# Minibinder substitutions against a Bacillota nucleotidyltransferase domain

The target is a nucleotidyltransferase domain from Bacillota.

Target sequence: MPDRIHNIIYQFSQQLKDIMESKLTKVIVYGSYARGDYNSSSDVDVMILVKMSDNEIKKIENQVYDLAFDIEMDTGVDISPIIKNEEQYEYWLDTLPFYKNIHEEGVIVNG

Starting binder sequence: MSDAEFRRLKKAVRLLDPRVKKLAAQVIETREKIKNTPPEKPPDKLPFQLDLGELLSKHKKFARKYEANKAELRRAKKERGQ

Here is the predicted structure of the unmutated complex.
């Protein structure tokens, strides 16, 4: 993962703390940037693990989306965030290939 | 609004248009995966059903942002005589 991308996602994670405070547990880059097989049109896939219910996530999801889009507007980096309850992520980890791949190949940027 | 703010708004609309289309396509693809899962294998559908929920939520948020920015752009163009 390029240093520029890591720095941008680290700054994203610090701003996420302003929204979520202690409920933010991990920020994980996955997909092509984590594997190293990205190209110029690849987005940066980001998993955001939180100690929040689905209803609490819905209340702040738009703020996260707006933040990611504003960073894209400033940097040209397309951030594709997903916000998941940490306990639900861990529950499905062995069942959903999507979560298993994130666990195995993901690069933890915060947490 | 300033010229810089107007250019930023135009850029936002330009970026959001293909994003909404991509998400809509992903929703369609995920629905096809669910439809094509045999009814005798209910656990095989569950990952696609969870994925569909996330895609629908993301598509709804992006579509709302796109429509809001388009409306703001139309107002700005009218105010600027464009």
């Amino acid at each position: 993962m390029p240093d520029r991308i890591h720095n941008i996602i680290y700054q994203f994670s610090q701003q996420l703390k302003d929204i979520m405070e202690s409920k933010l547990t991990k920020v994980i880059v996955y997909g092509s940037y984590a594997r190293g097989d990205y190209n110029s049109s690849s987005d940066v896939d980001v998993m955001i693990l939180v100690k929040m219910s689905d209803n609490e996530i819905k209340k702040i999801e738009n703020q996260v989306y707006d933040l990611a889009f504003d960073i894209e507007m400033d940097t040209g980096v397309d951030i594709s965030p997903i916000i998941k309850n940490e306990e639900q992520y861990e529950y499905w980890l062995d069942t959903l290939p999507f979560y298993k791949n994130i666990h195995e190949e993901g690069v933890i940027v915060n947490g | 609004m300033s010229d810089a703010e107007f250019r930023r708004l135009k850029k936002a609309v330009r970026l959001l248009d293909p994003r909404v289309k991509k998400l809509a396509a992903q929703v369609i693809e995920t629905r096809e995966k669910i439809k094509n899962t045999p009814p005798e294998k209910p656990p095989d559908k569950l990952p696609f059903q969870l994925d569909l929920g996330e895609l629908l939520s993301k598509h709804k948020k992006f579509a709302r942002k796109y429509e809001a920015n388009k409306a703001e752009l139309r107002r700005a163009k009218k105010e600027r005589g464009q």

All structures and binding effects here are model predictions, so experiments might show something different.

## Trial 1: A12I/L50W

The pair A12I/L50W is predicted to destabilize the complex relative to the starting design. In the binder's first helix, Ala12 sits against target Phe69 and Met73, while Leu50, in the second helix, only grazes target Leu96. The variant cannot be placed reliably on the target, so its contacts are unknown. Both substitutions add bulk, and either might cause crowding. Neither is kept.

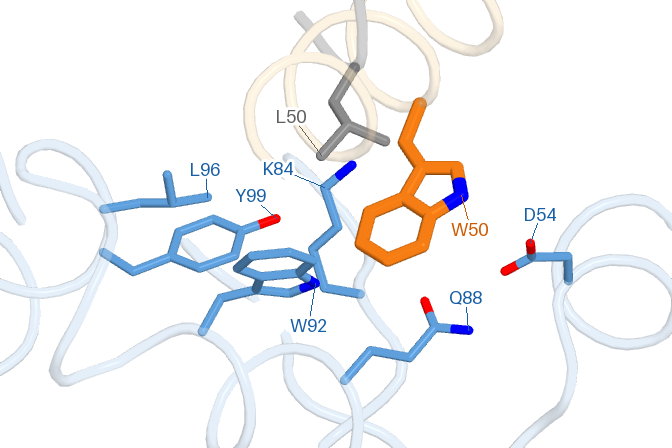
L50W near target Lys84, Trp92 and Leu96, with the old side chain in gray, the new one in orange and target residues in blue. Each close-up shows one of several predicted models, with close polar atoms joined by dashes; only those that persist from model to model count as bonds in the text.

## Trial 2: R8F/K65R

Together, R8F/K65R are predicted to destabilize the complex greatly. Binder Arg8 lies along target Met73 and forms a salt bridge with Asp74. Binder Lys65 similarly rests on target Tyr65 and Phe69 while pairing with Asp66. Phenylalanine removes the charge at position 8, and arginine broadens the charged group at 65. Without a dependable structure, or either substitution tested alone, the cause stays open. The starting design remains the best so far.

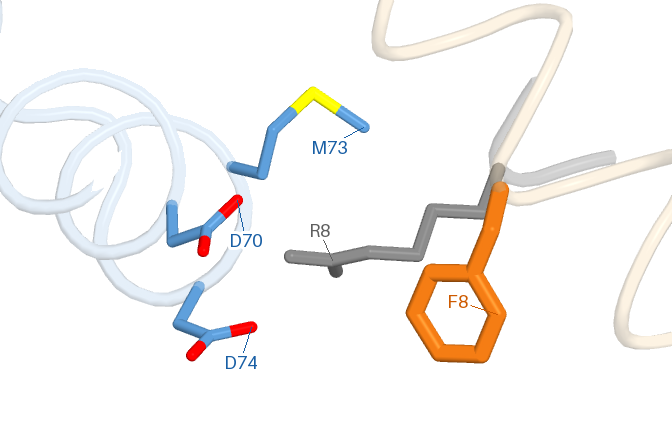
R8F, with the variant superimposed on the earlier pose, beside target Asp70, Met73 and Asp74.

## Trial 3: L50V

L50V is predicted to leave the stability of the complex about the same. The binder trades a glancing contact with target Leu96 for an equally faint one with target Lys84. Neither leucine nor valine seems to contribute much from this position, and Leu50 stays.

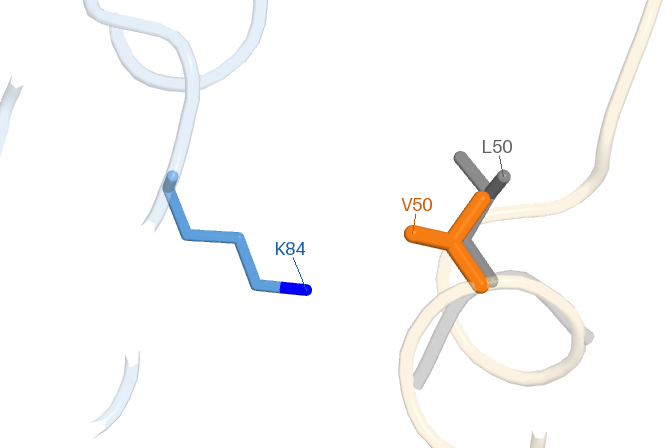
L50V near target Lys84, with the old binder superimposed on the new pose.

## Trial 4: R19K

The substitution R19K is predicted to stabilize the complex greatly. Arg19, in the binder's first helix, forms salt bridges with target Glu72 and Asp78. Lysine preserves these and also settles against target Phe69.

A lysine is a flexible hydrocarbon chain with a compact charge at its tip. It probably suits this site because the chain can meet the aromatic ring while the tip reaches the acids. Even an exchange that conserves charge can therefore matter a great deal. This variant becomes the best design so far.

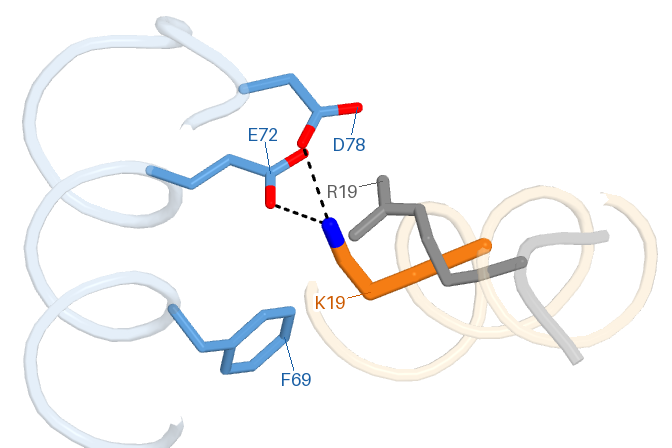
R19K with target Phe69, Glu72 and Asp78.

## Trial 5: K11E

Made on the design carrying Lys19, K11E is predicted to destabilize the complex. Binder Lys11 leans on target Met73 and donates a hydrogen bond to its backbone. Glutamate still touches the methionine but cannot donate that bond. This loss, perhaps with repulsion from the acidic target helix, is a likely explanation. Lys11 is retained.

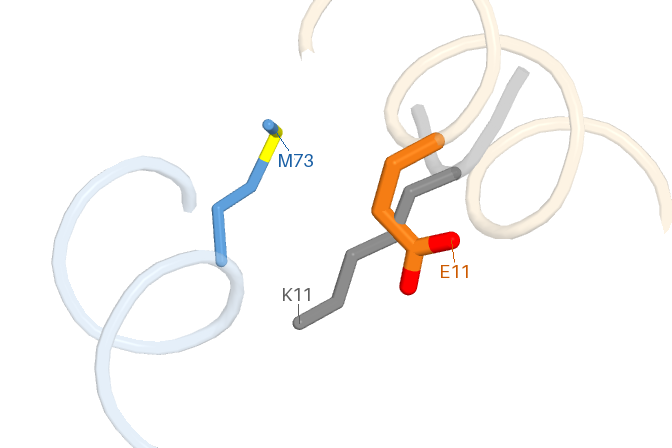
K11E beside target Met73.

## Trial 6: R8Y/K61I

With R8Y/K61I, the predicted stability of the complex is essentially unchanged. Binder Tyr8 maintains the contact with target Met73 but gives up the salt bridge to Asp74. In the second helix, binder Lys61 touches target Tyr65 and pairs with Asp66, whereas isoleucine fits against target Glu61, Asn62 and Tyr65. Wider packing may offset the lost charge pairs, though the individual effects cannot be separated. The pair is not carried forward.

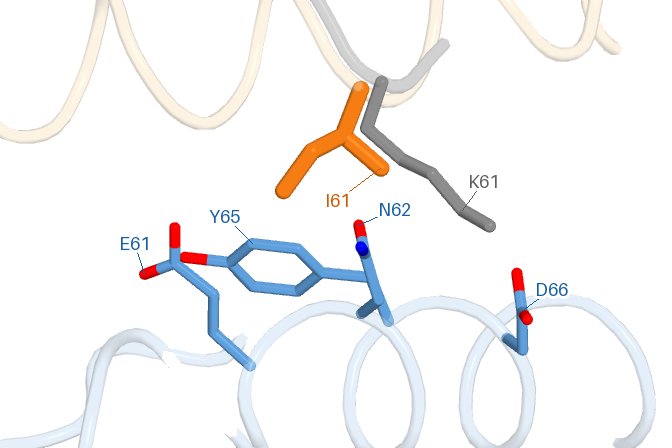
K61I among target Glu61, Asn62, Tyr65 and Asp66.

## Trial 7: R8F/P47I

Combining R8F with P47I is predicted to destabilize the complex severely. In the best design so far, binder Arg8 engages target Met73 and Asp74, and binder Pro47, in the second helix, rests on target Leu96. No trustworthy binding arrangement emerges for the variant. It is tempting to blame Phe8, which also appears in trial 2, but each time it has a partner that could be responsible. Both substitutions are dropped.

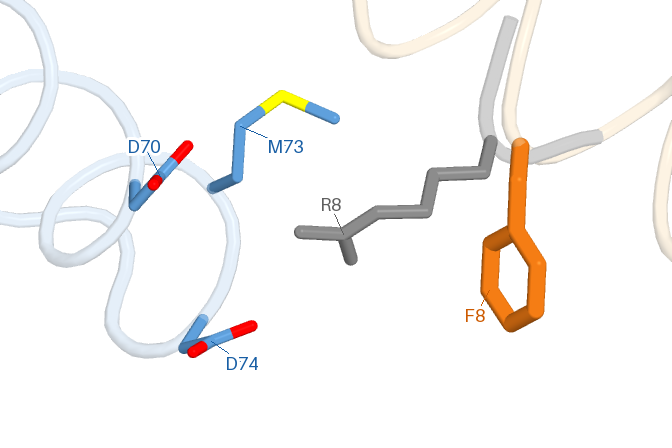
R8F near target Asp70, Met73 and Asp74, with the variant overlaid on the earlier pose.

## Trial 8: D51E/K65F

D51E/K65F is predicted to destabilize the complex and is set aside. Binder Asp51 forms a salt bridge with target Lys84, but the longer glutamate finds no lasting partner. Binder Phe65 still touches target Phe69, as the lysine does, yet cannot pair with target Asp66. Each substitution thus removes a polar link from the second helix, and either loss could account for the result.

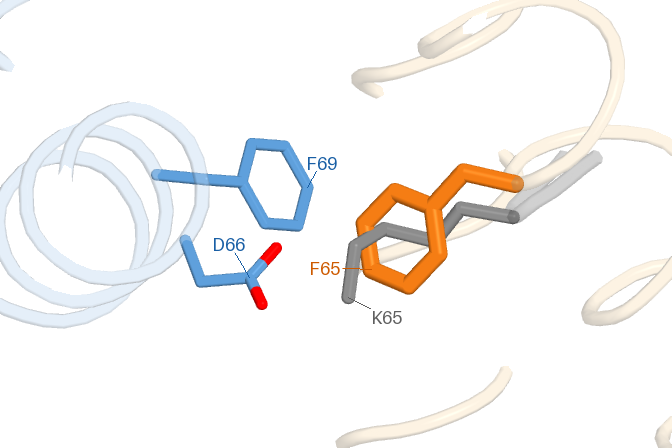
K65F with target Asp66 and Phe69.

## Trial 9: P47I

On its own, P47I is predicted to destabilize the complex greatly. Binder Pro47 contacts target Leu96, whereas isoleucine makes no consistent contact. The binder also shifts, and its Glu54 loses touch with target Ile82. A side chain that branches close to the backbone may fit poorly here, however hydrophobic it is. This substitution could be enough to explain trial 7, and it is not kept.

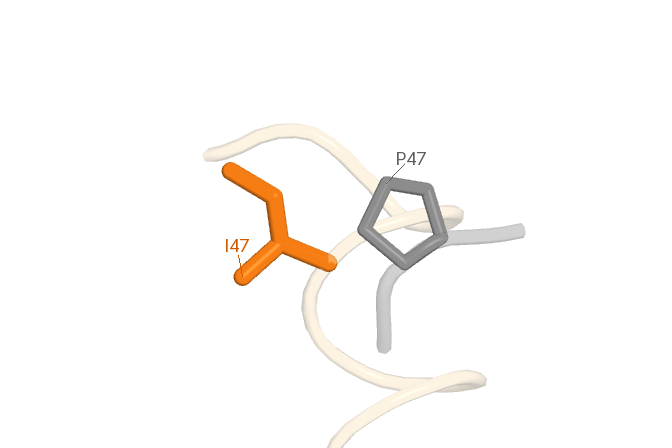
P47I, with the old binder overlaid on the new pose and no target residue close enough to be drawn.

## Trial 10: L16P/K61L

A large destabilization of the complex is predicted for L16P/K61L. Binder Leu16 normally lies against target Phe69, and binder Lys61 meets target Tyr65 and Asp66. The variant's placement is too uncertain to assign new contacts. Proline is the likelier culprit, since it lacks the backbone amide hydrogen that a helix uses, and position 61 accepted a nonpolar residue in trial 6. That remains an inference, and neither substitution is adopted.

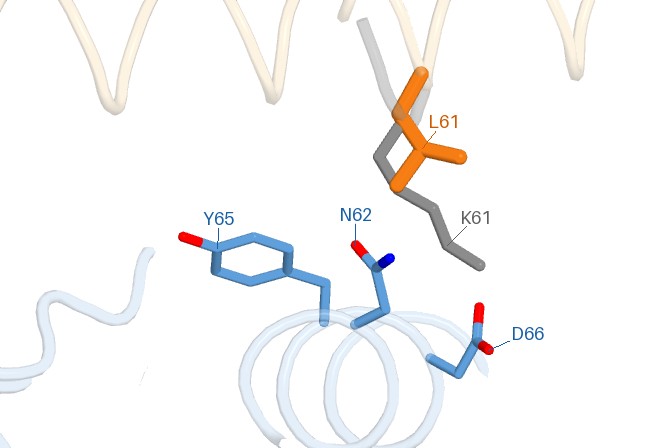
K61L beside target Asn62, Tyr65 and Asp66, with the variant superimposed on the earlier pose.

## Trial 11: R8Q/L15Y

The pair R8Q/L15Y is predicted to destabilize the complex sharply. Binder Leu15 nestles among target Phe69, Glu72 and Met73, where a tyrosine ring may be too large. At binder position 8, glutamine is shorter than arginine and has no charge to offer target Asp74. The variant yields no reliable structure with which to check either idea, and the best design so far stands.

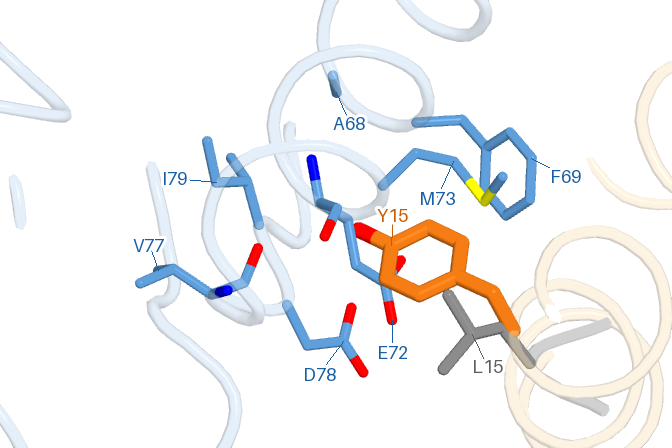
L15Y near target Phe69, Glu72, Met73 and Asp78, with the variant overlaid on the earlier pose.

## Trial 12: R8S

R8S alone is predicted to destabilize the complex greatly. Binder Ser8 holds neither target Met73 nor Asp74, and the binder moves on the target. Compare trial 6, where tyrosine also lacks the salt bridge but still reaches the methionine, and that variant holds level. The comparison suggests that reach to target Met73 matters here, possibly more than charge. Arg8 stays.

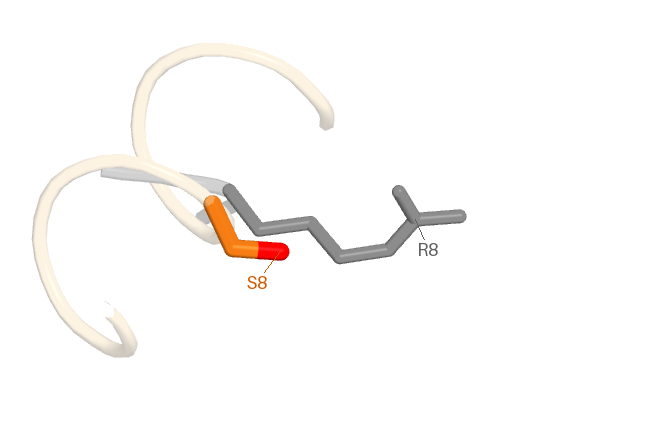
R8S, with the old binder superimposed on the new pose and no target residue near enough to be drawn.

## Trial 13: E54D/K61H

Together, E54D/K61H are predicted to stabilize the complex. Binder Glu54 touches target Ile82, hydrogen bonds to the backbone of Ile83 and pairs with Lys84. The shorter aspartate keeps only the salt bridge. Binder His61 preserves the contact with target Tyr65, adds one with Asn62, and replaces lysine's salt bridge to Asp66 with a hydrogen bond.

Histidine offers a flat ring and polar nitrogens, which may suit this mixed aromatic and polar patch. The contacts show no obvious benefit from aspartate, but neither substitution is tested alone. Both join Lys19 in the best design so far.

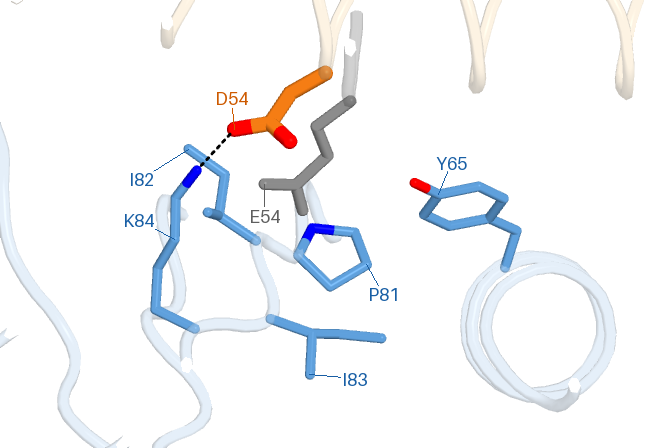
E54D with target Tyr65, Pro81, Ile82, Ile83 and Lys84.

## Trial 14: A12L/F62T

A12L/F62T is predicted to destabilize the complex. Binder Ala12 touches target Phe69 and Met73, but leucine touches only the methionine. Binder Phe62 spans target Tyr65 and Phe69, while threonine loses the tyrosine.

The effects spread. Binder Leu15 leaves target Phe69, and binder Lys58 loses its hydrogen bond to the backbone of target Pro81. Binder Arg8 gains a salt bridge to target Asp70, and binder Lys65 presses against target Asp66, but these apparently do not compensate for the disturbed hydrophobic packing. The pair is discarded.

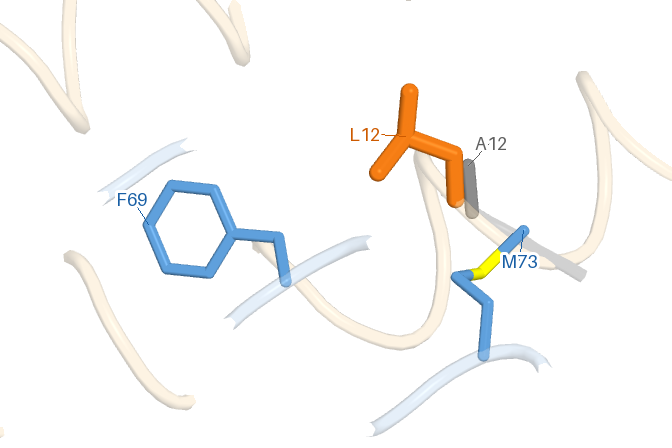
A12L beside target Phe69 and Met73.

## Trial 15: P43Y/P47Q

Replacing two binder prolines, P43Y/P47Q, is predicted to stabilize the complex. Pro43, in the second helix, has no persistent partner, whereas tyrosine reaches target Trp92 and Thr95. Binder Gln47 retains the contact with target Leu96, extends to Phe98 and hydrogen bonds to that residue's backbone.

Unlike the isoleucine of trial 9, glutamine has an unbranched stem and a polar tip, which may let it lie along nonpolar side chains and still bond to the backbone. Removing prolines might also steady the helix. Both substitutions enter the best design so far.

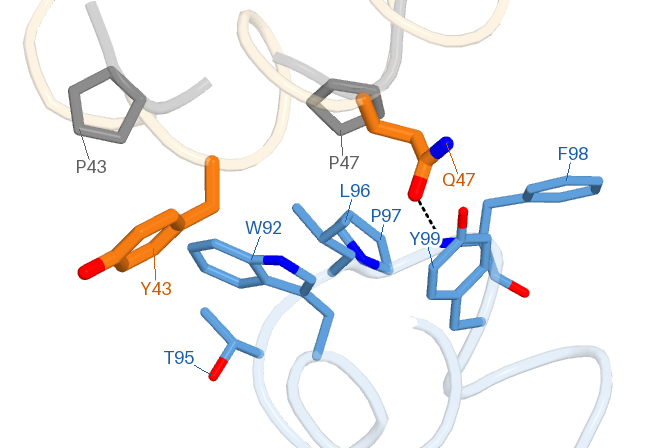
P43Y/P47Q with target Trp92, Thr95, Leu96 and Phe98.

## Trial 16: D44F

No appreciable change in the stability of the complex is predicted for D44F. Binder Asp44 only brushes target Pro97, and phenylalanine makes fuller contact with it. Aromatic rings often sit well against proline, so the contacts alone do not explain the lack of gain. Asp44 is retained.

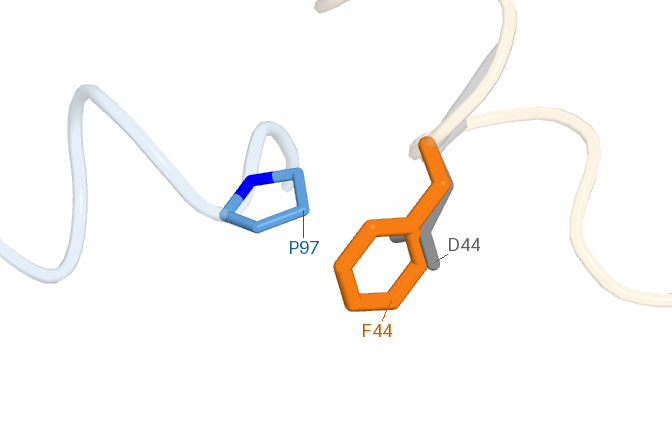
D44F next to target Pro97.

## Trial 17: Y43V

Y43V is predicted to leave the complex about as stable as before. Binder Val43 still touches target Thr95 but no longer reaches Trp92, so tyrosine's contact with the tryptophan appears dispensable. This hints that the gain in trial 15 owes more to binder Gln47, or to removing proline, than to the aromatic ring. Tyr43 stays in place.

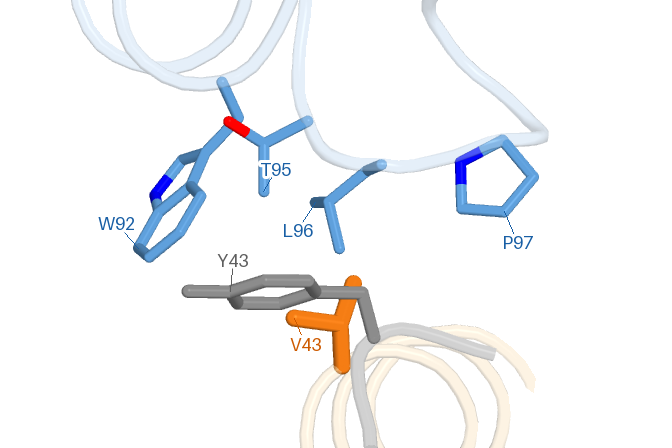
Y43V with target Trp92, Thr95, Leu96 and Pro97.

## Trial 18: Y43L/K65N

For Y43L/K65N, the predicted stability of the complex is roughly unchanged. Binder Leu43 contacts target Leu96 in place of Trp92 and Thr95. Binder Asn65 gives up lysine's contact with target Phe69 and replaces the salt bridge to Asp66 with a hydrogen bond. Elsewhere, binder His61 gains a hydrogen bond to target Asn62, while binder Gln47 loses its bond to the backbone of target Phe98. These exchanges may cancel out, and the pair is not carried forward.

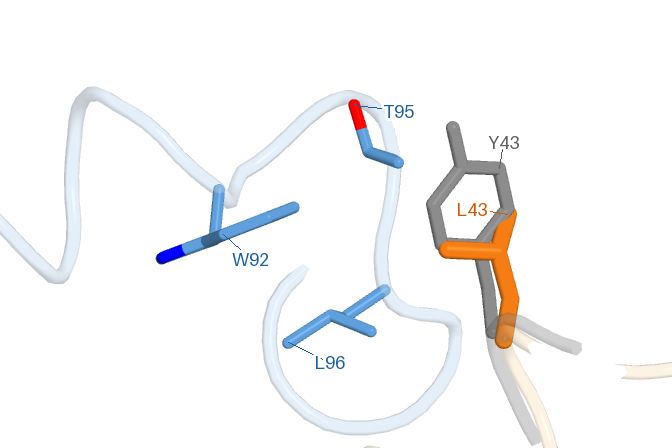
Y43L with target Trp92, Thr95 and Leu96.

## The final design

The best design overall comes from trial 15 and carries R19K/P43Y/P47Q/E54D/K61H. These substitutions are predicted to stabilize the complex greatly relative to the start, and the interface is modelled with confidence.

Final binder sequence: MSDAEFRRLKKAVRLLDPKVKKLAAQVIETREKIKNTPPEKPYDKLQFQLDLGDLLSKHKHFARKYEANKAELRRAKKERGQ

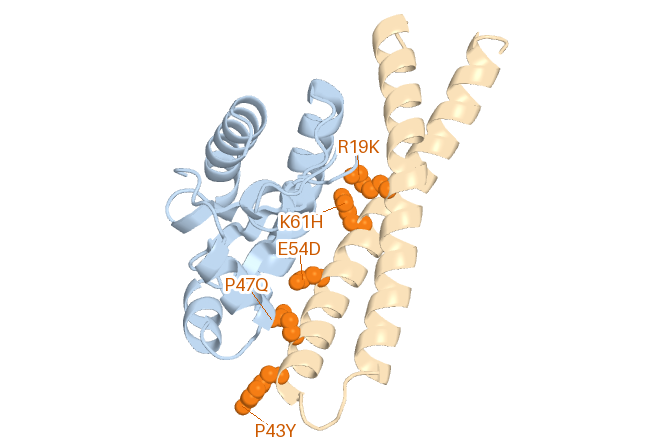
The whole final complex, with the target in pale blue, the binder in pale orange and side chains that differ from the start as orange spheres.

## What this target wants from a binder

The predictions favor close hydrophobic packing over target Tyr65, Phe69 and Met73, supplied by binder Ala12, Leu15, Leu16 and Phe62. Around this patch, they favor side chains that combine packing with a polar bond. Binder Lys19 is the clearest case, touching target Phe69 while pairing with Glu72 and Asp78. Binder position 8 appears to need enough length to reach target Met73, and position 11 does better with lysine, which bonds to that methionine's backbone, than with glutamate. Binder Lys22 adds a salt bridge to target Asp43.

Along the second helix, the favored design pairs binder Asp54 with target Lys84 and places His61 and Lys65 where they can bond to target Asp66. Binder Ser57 hydrogen bonds to target Glu61, and binder Lys58 to target Ser80 and the backbone of Pro81. Binder Leu46 and Gln47 cover the region of target Trp92, Leu96 and Phe98, while binder positions 43 and 44 tolerate varied side chains.

The predictions argue against serine at binder position 8, glutamate at 11 and isoleucine at 47. Less certainly, because the evidence comes from paired substitutions, they discourage extra bulk at 12 or 15, proline at 16, a small residue at 62 and loss of the polar group at 65. Simply adding hydrophobic surface brings no dependable predicted gain.